The binder covers a patch of an NAD(P)H-dependent oxidoreductase from Bacteroidota where a largely hydrophobic stretch of helix lies beside loops rich in serine, threonine and acidic residues. It is a 78-residue minibinder that meets this surface with two helices. All structures and outcomes here are computed by a prediction model, and real binding may differ.

Target sequence: MISGKKILIIVGSATKHSSNHKLLEQVLEKHSDTDINFHLYDDLSTLPHFDTSLTDTDIPDEVVKIRKEIEHSKGVVFSTPEYIFSIPSRLKNLLEWCVSTTLFSEKPVAVITASANGEKGHEELIMILKTLGATIEDQHQLLIKGIKGKFNDGLVENNTFARVSTLITDFENAVSHN

Starting binder: GKKDDDKEEEELKREIKLGMAFLKMVERRARRLEERNKEEGADDDDEKELEKLLKRIERMQMFIYAKKAAYKALKSRR

The predicted pose of the binder on its target:
Amino acid sequence: MISGKKILIIVGSATKHSSNHKLLEQVLEKHSDTDINFHLYDDLSTLPHFDTSLTDTDIPDEVVKIRKEIEHSKGVVFSTPEYIFSIPSRLKNLLEWCVSTTLFSEKPVAVITASANGEKGHEELIMILKTLGATIEDQHQLLIKGIKGKFNDGLVENNTFARVSTLITDFENAVSHN
Amino acid sequence: GKKDDDKEEEELKREIKLGMAFLKMVERRARRLEERNKEEGADDDDEKELEKLLKRIERMQMFIYAKKAAYKALKSRR
Repeated sequence: MISGKKILIIVGSATKHSSNHKLLEQVLEKHSDTDINFHLYDDLSTLPHFDTSLTDTDIPDEVVKIRKEIEHSKGVVFSTPEYIFSIPSRLKNLLEWCVSTTLFSEKPVAVITASANGEKGHEELIMILKTLGATIEDQHQLLIKGIKGKFNDGLVENNTFARVSTLITDFENAVSHN
Repeated sequence: GKKDDDKEEEELKREIKLGMAFLKMVERRARRLEERNKEEGADDDDEKELEKLLKRIERMQMFIYAKKAAYKALKSRR
């Protein structure tokens, strides 16, 4: 690969074998033909709880690492379920570590919420990210309700696959032209 | 409709509150970095970091101003 462009994918799920993981893995397997490198990050559980201290001293190594991944990415895709009418606590924790930074200022971002419902978590995540300064186009926002019913024998159905694949392609093109 | 206006009003209030809370946190960090730079000296990276924070503060202030203006306009037509 001669391209240095990277899109970071952050998975908010509490487990490594979630519907969000399966969905992304299946779509990205078919999407490996461009000069953009997709990097999947699903280590949110390794991040310590946000410390209310606002100083730059003693930032945990795991936080420094993910902040650098975000900083060096050309765009970020969030893929997350909704837990108890909100985004998962581990995803919220990452965002809390980022509030006082410039990491999302004018950063291209896409949001996929795949859950049983997800409406409230979807709206919340988009509001937080836009307040962090992210650039989120309407076509880069996707809410998939009833996600478990979108799989047949472990494979995502064609319509859902196409919706996610279209979002990824559109986002990739947007990132490439900036 | 009335339901759409109620939803828009609630979203604007939340955006303003969230924006103001984030702004306070970023301003606090910018002040701390500025003080540290004066007391300990600043290299090029320290100066770039402060410049980035100050630009973000400016953008956040513009964002909050726009949301407050939208909220005011909504309230005047209801």

## Candidate 1: E15S/M25H/R59V

On the binder's first helix, Glu15 rests against target Met127 and Met25 against target Val99. On the second, Arg59 forms a salt bridge with target Glu106. This variant is predicted to be a much weaker binder than the starting design.

The model cannot place it reliably. Losing a salt bridge while making a hydrophobic contact more polar could be responsible, but the changes can't be separated.

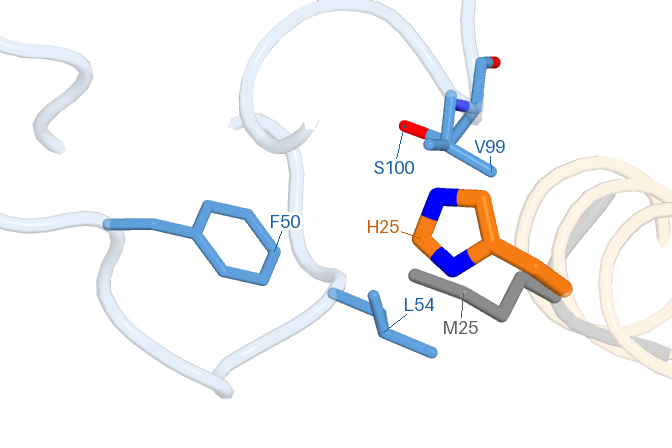
M25H laid onto the earlier design's pose near target Phe50, Leu54, Val99 and Ser100, with the old side chain gray, the new one orange and target residues blue. These views use one predicted model apiece and draw its polar contacts as dashes; the discussion ignores those that don't recur across predictions.

## Candidate 2: R14T/K52R/L53Y

Binder Arg14 lies against target Met127, Lys52 contacts target Thr102, and Leu53 grazes target Ser100 and Thr102. Here the changes lower predicted binding.

Thr14 keeps the Met127 contact, Arg52 only brushes Thr102, and Tyr53 hydrogen-bonds to the Ser100 backbone while leaning on Thr101 and Thr102. Binder Arg56 gains contacts with target Leu132, but it and binder Arg29 lose backbone hydrogen bonds to target Val99 and Ser100 respectively. Binder Leu18 also leaves Met127. The new contacts apparently don't repay those losses.

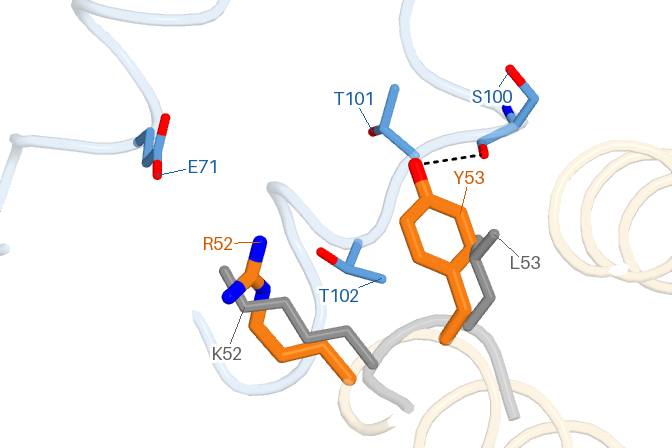
L53Y and K52R beside target Glu71, Ser100, Thr101 and Thr102.

## Candidate 3: E11A/F22Y/R56E

Binder Glu11 skims target Met127, and Phe22 sits against target Val99, Thr131 and Leu132. Binder Arg56 lies along target Thr101 and Thr102, hydrogen-bonding to the backbone of Val99 and Thr101. The predicted call is binding much weakened relative to the best design so far.

No dependable complex emerges. Glutamate cannot donate hydrogen bonds to backbone carbonyls as arginine can, and tyrosine brings a hydroxyl into a greasy site, so either might hurt.

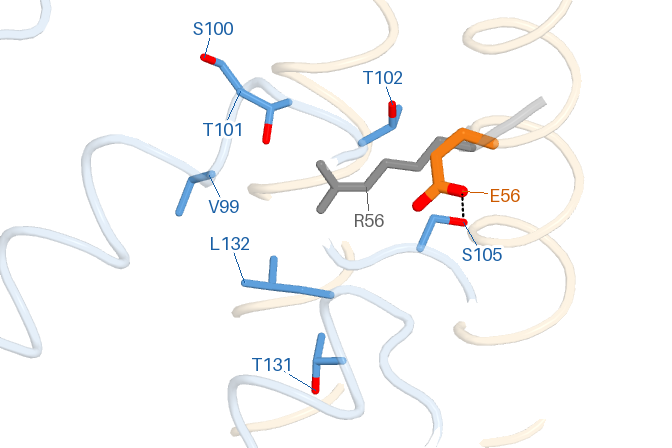
R56E near target Val99, Thr101, Thr102 and Leu132.

## Candidate 4: R14F/L18F/F63H

Binder Arg14 contacts target Met127, Leu18 nestles among target Met127, Ile128 and Thr131, and Phe63 lightly touches target Lys130 and Thr131. We'd expect this variant to bind far more weakly than the best design so far.

Its placement is uncertain. A rigid ring may be too bulky for the space Leu18 fills, though that change is never tested alone.

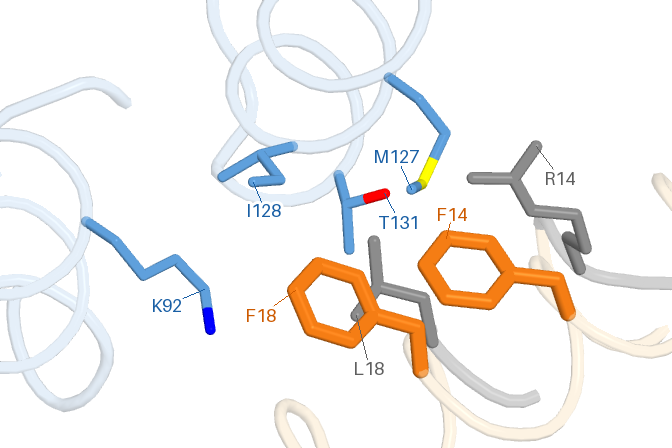
L18F and R14F beside target Met127, Ile128 and Thr131.

## Candidate 5: G19Y/F22I/M25F

Binder Gly19 just reaches target Thr131, while Phe22 and Met25 share target Val99, and Phe22 also meets Thr131 and Leu132. The modelled verdict is that binding worsens sharply.

The model finds no convincing arrangement. Three neighbors on the first helix change shape at once, which probably spoils their fit.

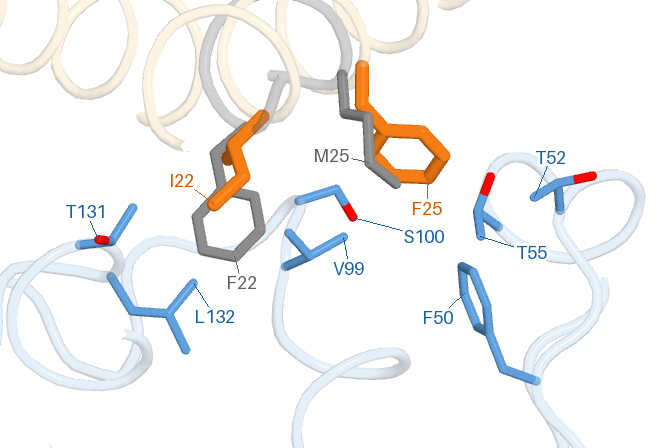
M25F and F22I near target Phe50, Val99, Thr131 and Leu132.

## Candidate 6: G19K

This time only binder Gly19, with its faint contact to target Thr131, changes. The variant is predicted to be a far weaker binder than the best design so far.

This one change is enough to leave the binding position unresolved. The helix likely passes too close to the target here for a long side chain, which would also fit the result with tyrosine. Repulsion from target Lys130 could add to the cost.

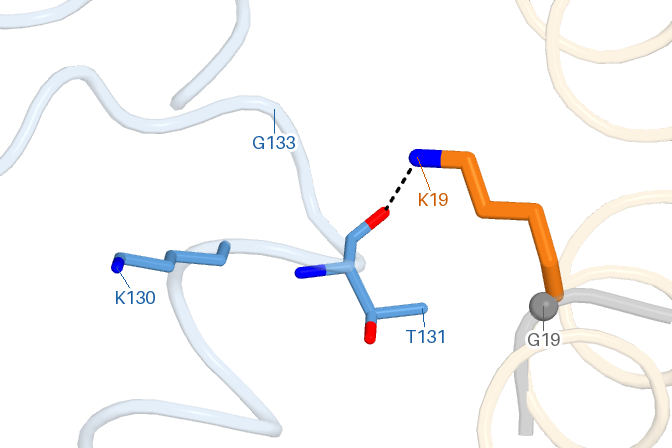
G19K beside target Lys130, Thr131 and Gly133.

## Candidate 7: R14Y/R32Y/R56K

Binder Arg14 rests on target Met127, Arg32 brushes target Leu54 and Thr55, and Arg56 grips the target's Val99 to Thr102 loop. Here computed binding drops steeply.

Yet Tyr14 and Lys56 preserve the old contacts, and Tyr32 settles against target Asp56 and Thr57. Binder Arg29 swaps its backbone hydrogen bond from target Ser100 to Asp56, binder Phe22 gains target Ile128, and binder Arg59 fits less closely against target Glu106. These shifts don't explain so large a drop.

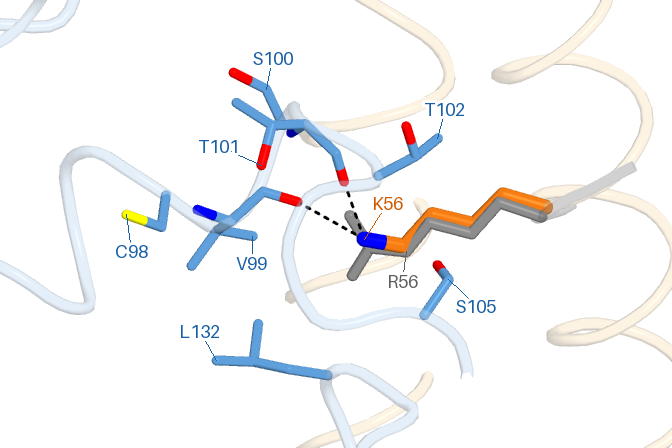
R56K near target Val99, Ser100, Thr101 and Thr102.

## Candidate 8: R14Q/F22I/K52R

Binder Arg14 touches target Met127, Phe22 spans target Val99, Thr131 and Leu132, and Lys52 meets target Thr102. The prediction calls binding greatly weakened relative to the best design so far.

There is no trustworthy structure to inspect. F22I is shared with candidate 5, suggesting that a shorter, branched side chain cannot span this site, though other changes accompany it both times.

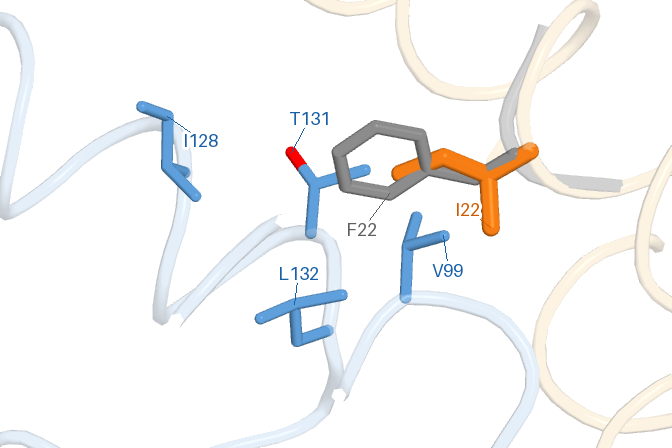
F22I among target Val99, Ile128, Thr131 and Leu132.

## Candidate 9: E11I

Binder Glu11, on the first helix, makes only glancing contact with target Met127. We'd expect this variant to bind more strongly than the best design so far.

Ile11 lightly touches target Glu123 and Met127, so added contact explains little. More likely, it helps to remove a negative charge near Glu123 and put a nonpolar group beside the methionine. E11I is carried forward.

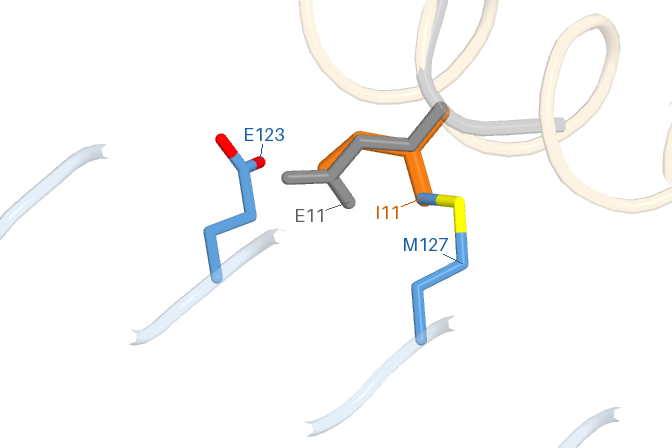
E11I beside target Glu123 and Met127.

## Candidate 10: R14Q/E15M/M25Y

In the E11I design, binder Arg14 and Glu15 both contact target Met127, and Met25 lies against target Phe50 and Val99. The predicted verdict is much worse binding.

The model can't settle on a complex. Every ring tried at binder position 25 has come with a large loss, so that site may need methionine's flexibility, but the other changes remain suspects.

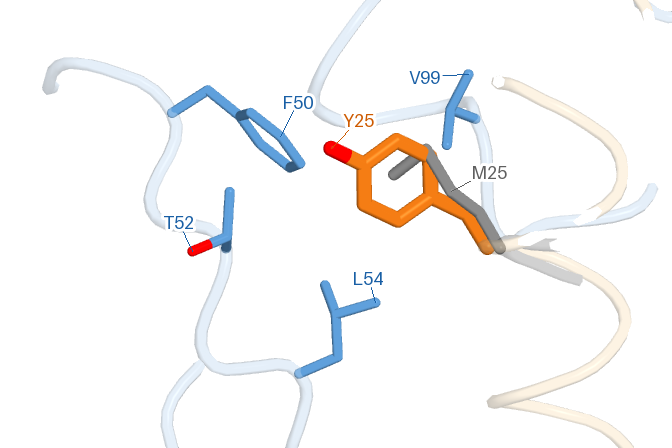
M25Y near target Phe50, Thr52, Leu54 and Val99.

## Candidate 11: V26H

Binder Val26 sits in light contact with target Val99 and Ser100. The V26H variant is predicted to be a much weaker binder than the best design so far.

It cannot be positioned with confidence. As at binder Gly19, a light contact need not mean spare room, and histidine probably crowds the target loop.

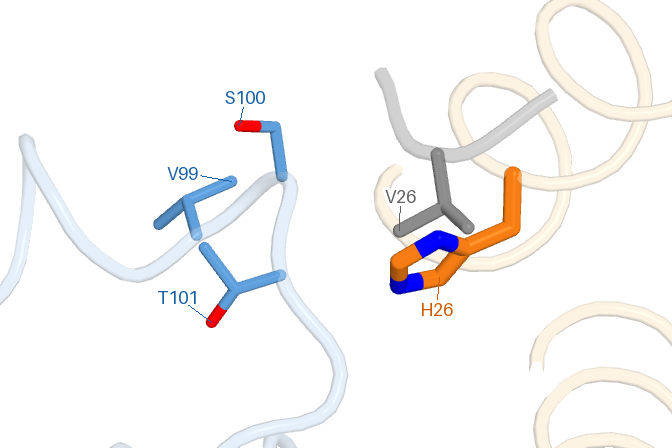
V26H beside target Val99, Ser100 and Thr101.

## Candidate 12: R29A/L33Y/R56K

Binder Arg29 forms a salt bridge with target Asp56 and a hydrogen bond to the target's Ser100 backbone. Binder Leu33 grazes that aspartate, and Arg56 holds the target's Val99 to Thr102 loop. Here the changes lower predicted binding substantially.

Ala29 scarcely reaches Ser100, and Lys56 keeps the hydrogen bond to Thr101 but not Val99. Tyr33 leans on target Asp56, and binder Arg36 takes over the salt bridge. Restoring that charge pair is not enough, so the lost backbone bonds may matter more.

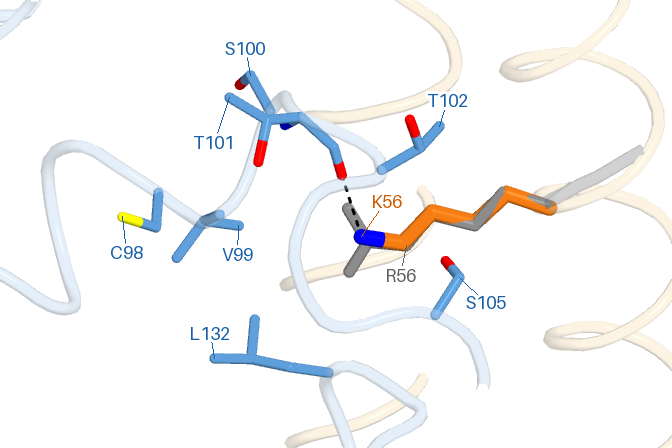
R56K beside target Val99, Thr101, Thr102 and Ser105.

## Candidate 13: R29Q/L33M/L53Q

Binder Arg29 links target Asp56 and Ser100, Leu33 skims the same aspartate, and Leu53 now rests on target Thr102. The computed call is binding strongly weakened relative to the best design so far.

No reliable placement results. Glutamine lacks arginine's reach and charge, which could matter at position 29, as could losing the nonpolar contact at 53.

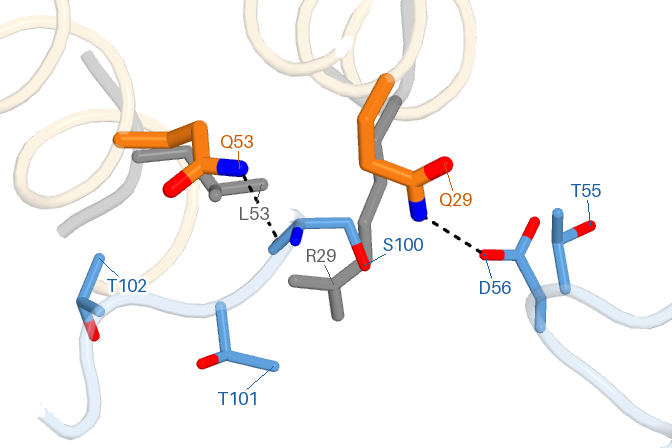
R29Q and L53Q near target Asp56, Ser100 and Thr102.

## Candidate 14: M25L/V26L/R59L

Binder Met25 contacts target Phe50 and Val99, and Val26 brushes Val99 and Ser100. Binder Arg59 hydrogen-bonds to target Ser105 and pairs with Glu106. We'd expect binding far weaker than that of the best design so far.

The complex is again poorly defined. Leucine, like valine earlier, offers no hydrogen bonds at position 59, and it may also fit badly at 25 or 26.

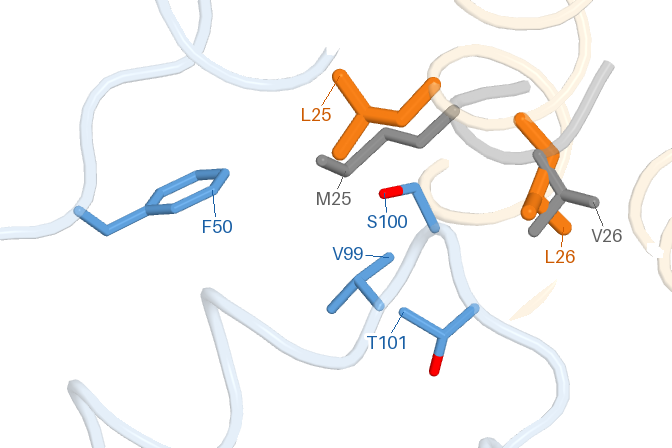
M25L and V26L near target Phe50, Val99 and Ser100.

## Candidate 15: I11Y/E15I/R59Q

Binder Ile11 lightly touches target Glu123 and Met127, Glu15 rests on Met127, and Arg59 engages target Ser105 and Glu106. The modelled verdict is improved binding.

Tyr11 and Ile15 both lie against Met127, and Gln59 hydrogen-bonds to Ser105 and Glu106. Binder Arg56 moves its backbone hydrogen bonds from target Val99 and Thr101 to Thr131 and Leu132, while binder Lys52 leaves target Thr102. Plausibly, the methionine gains better hydrophobic cover while glutamine keeps the polar site satisfied, but no single change can take the credit. All three are carried forward.

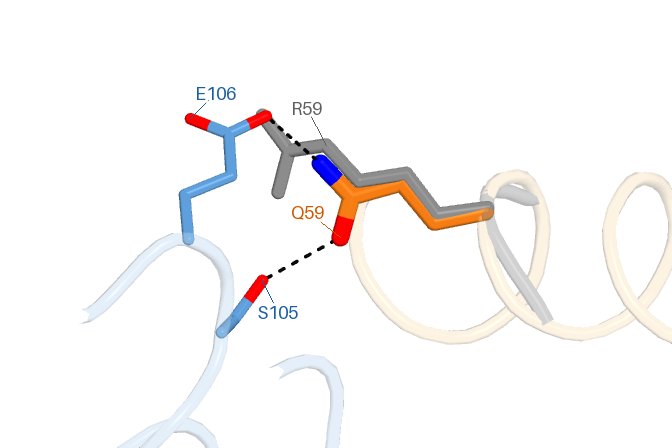
R59Q beside target Ser105 and Glu106.

## What this target wants

Candidate 15 is the best design overall, differing from the start by E11Y/E15I/R59Q, and its interface is predicted with confidence.

Final binder: GKKDDDKEEEYLKRIIKLGMAFLKMVERRARRLEERNKEEGADDDDEKELEKLLKRIEQMQMFIYAKKAAYKALKSRR

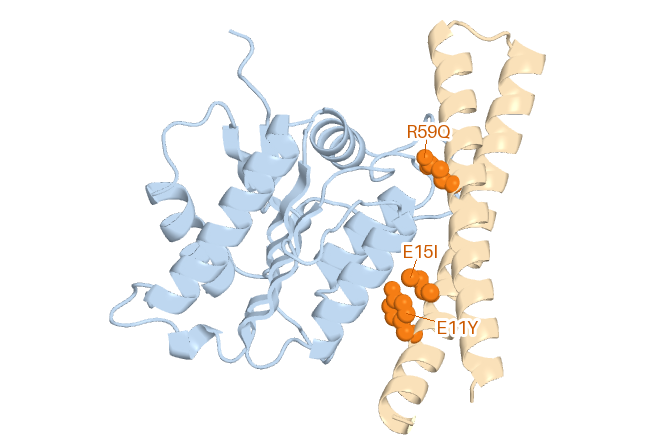
The final complex, with the target pale blue, the binder pale orange and side chains that differ from the start as orange spheres.

The predictions favor a largely hydrophobic face on the binder's first helix. Tyr11, Arg14, Ile15 and Leu18 surround target Met127, with nonpolar or aromatic side chains preferred to glutamate at 11. Binder Leu18, Phe22 and Met25 continue the strip across target Ile128, Thr131, Leu132, Val99 and Phe50, and Phe63 on the second helix covers target Lys130 and Thr131. Every candidate replacing binder residue 14, 18, 22 or 25 fares worse, though always with other changes present.

At the polar edge, the predictions favor hydrogen-bond donors: arginines at binder positions 29 and 56 to reach the target's backbone, and a polar side chain at 59 for target Ser105 and Glu106. Glutamine serves there, so a salt bridge seems optional, while valine and leucine appear only in weaker candidates.

The clearest thing to avoid is bulk at binder Gly19 and Val26, where a single larger side chain is enough to undo the predicted complex.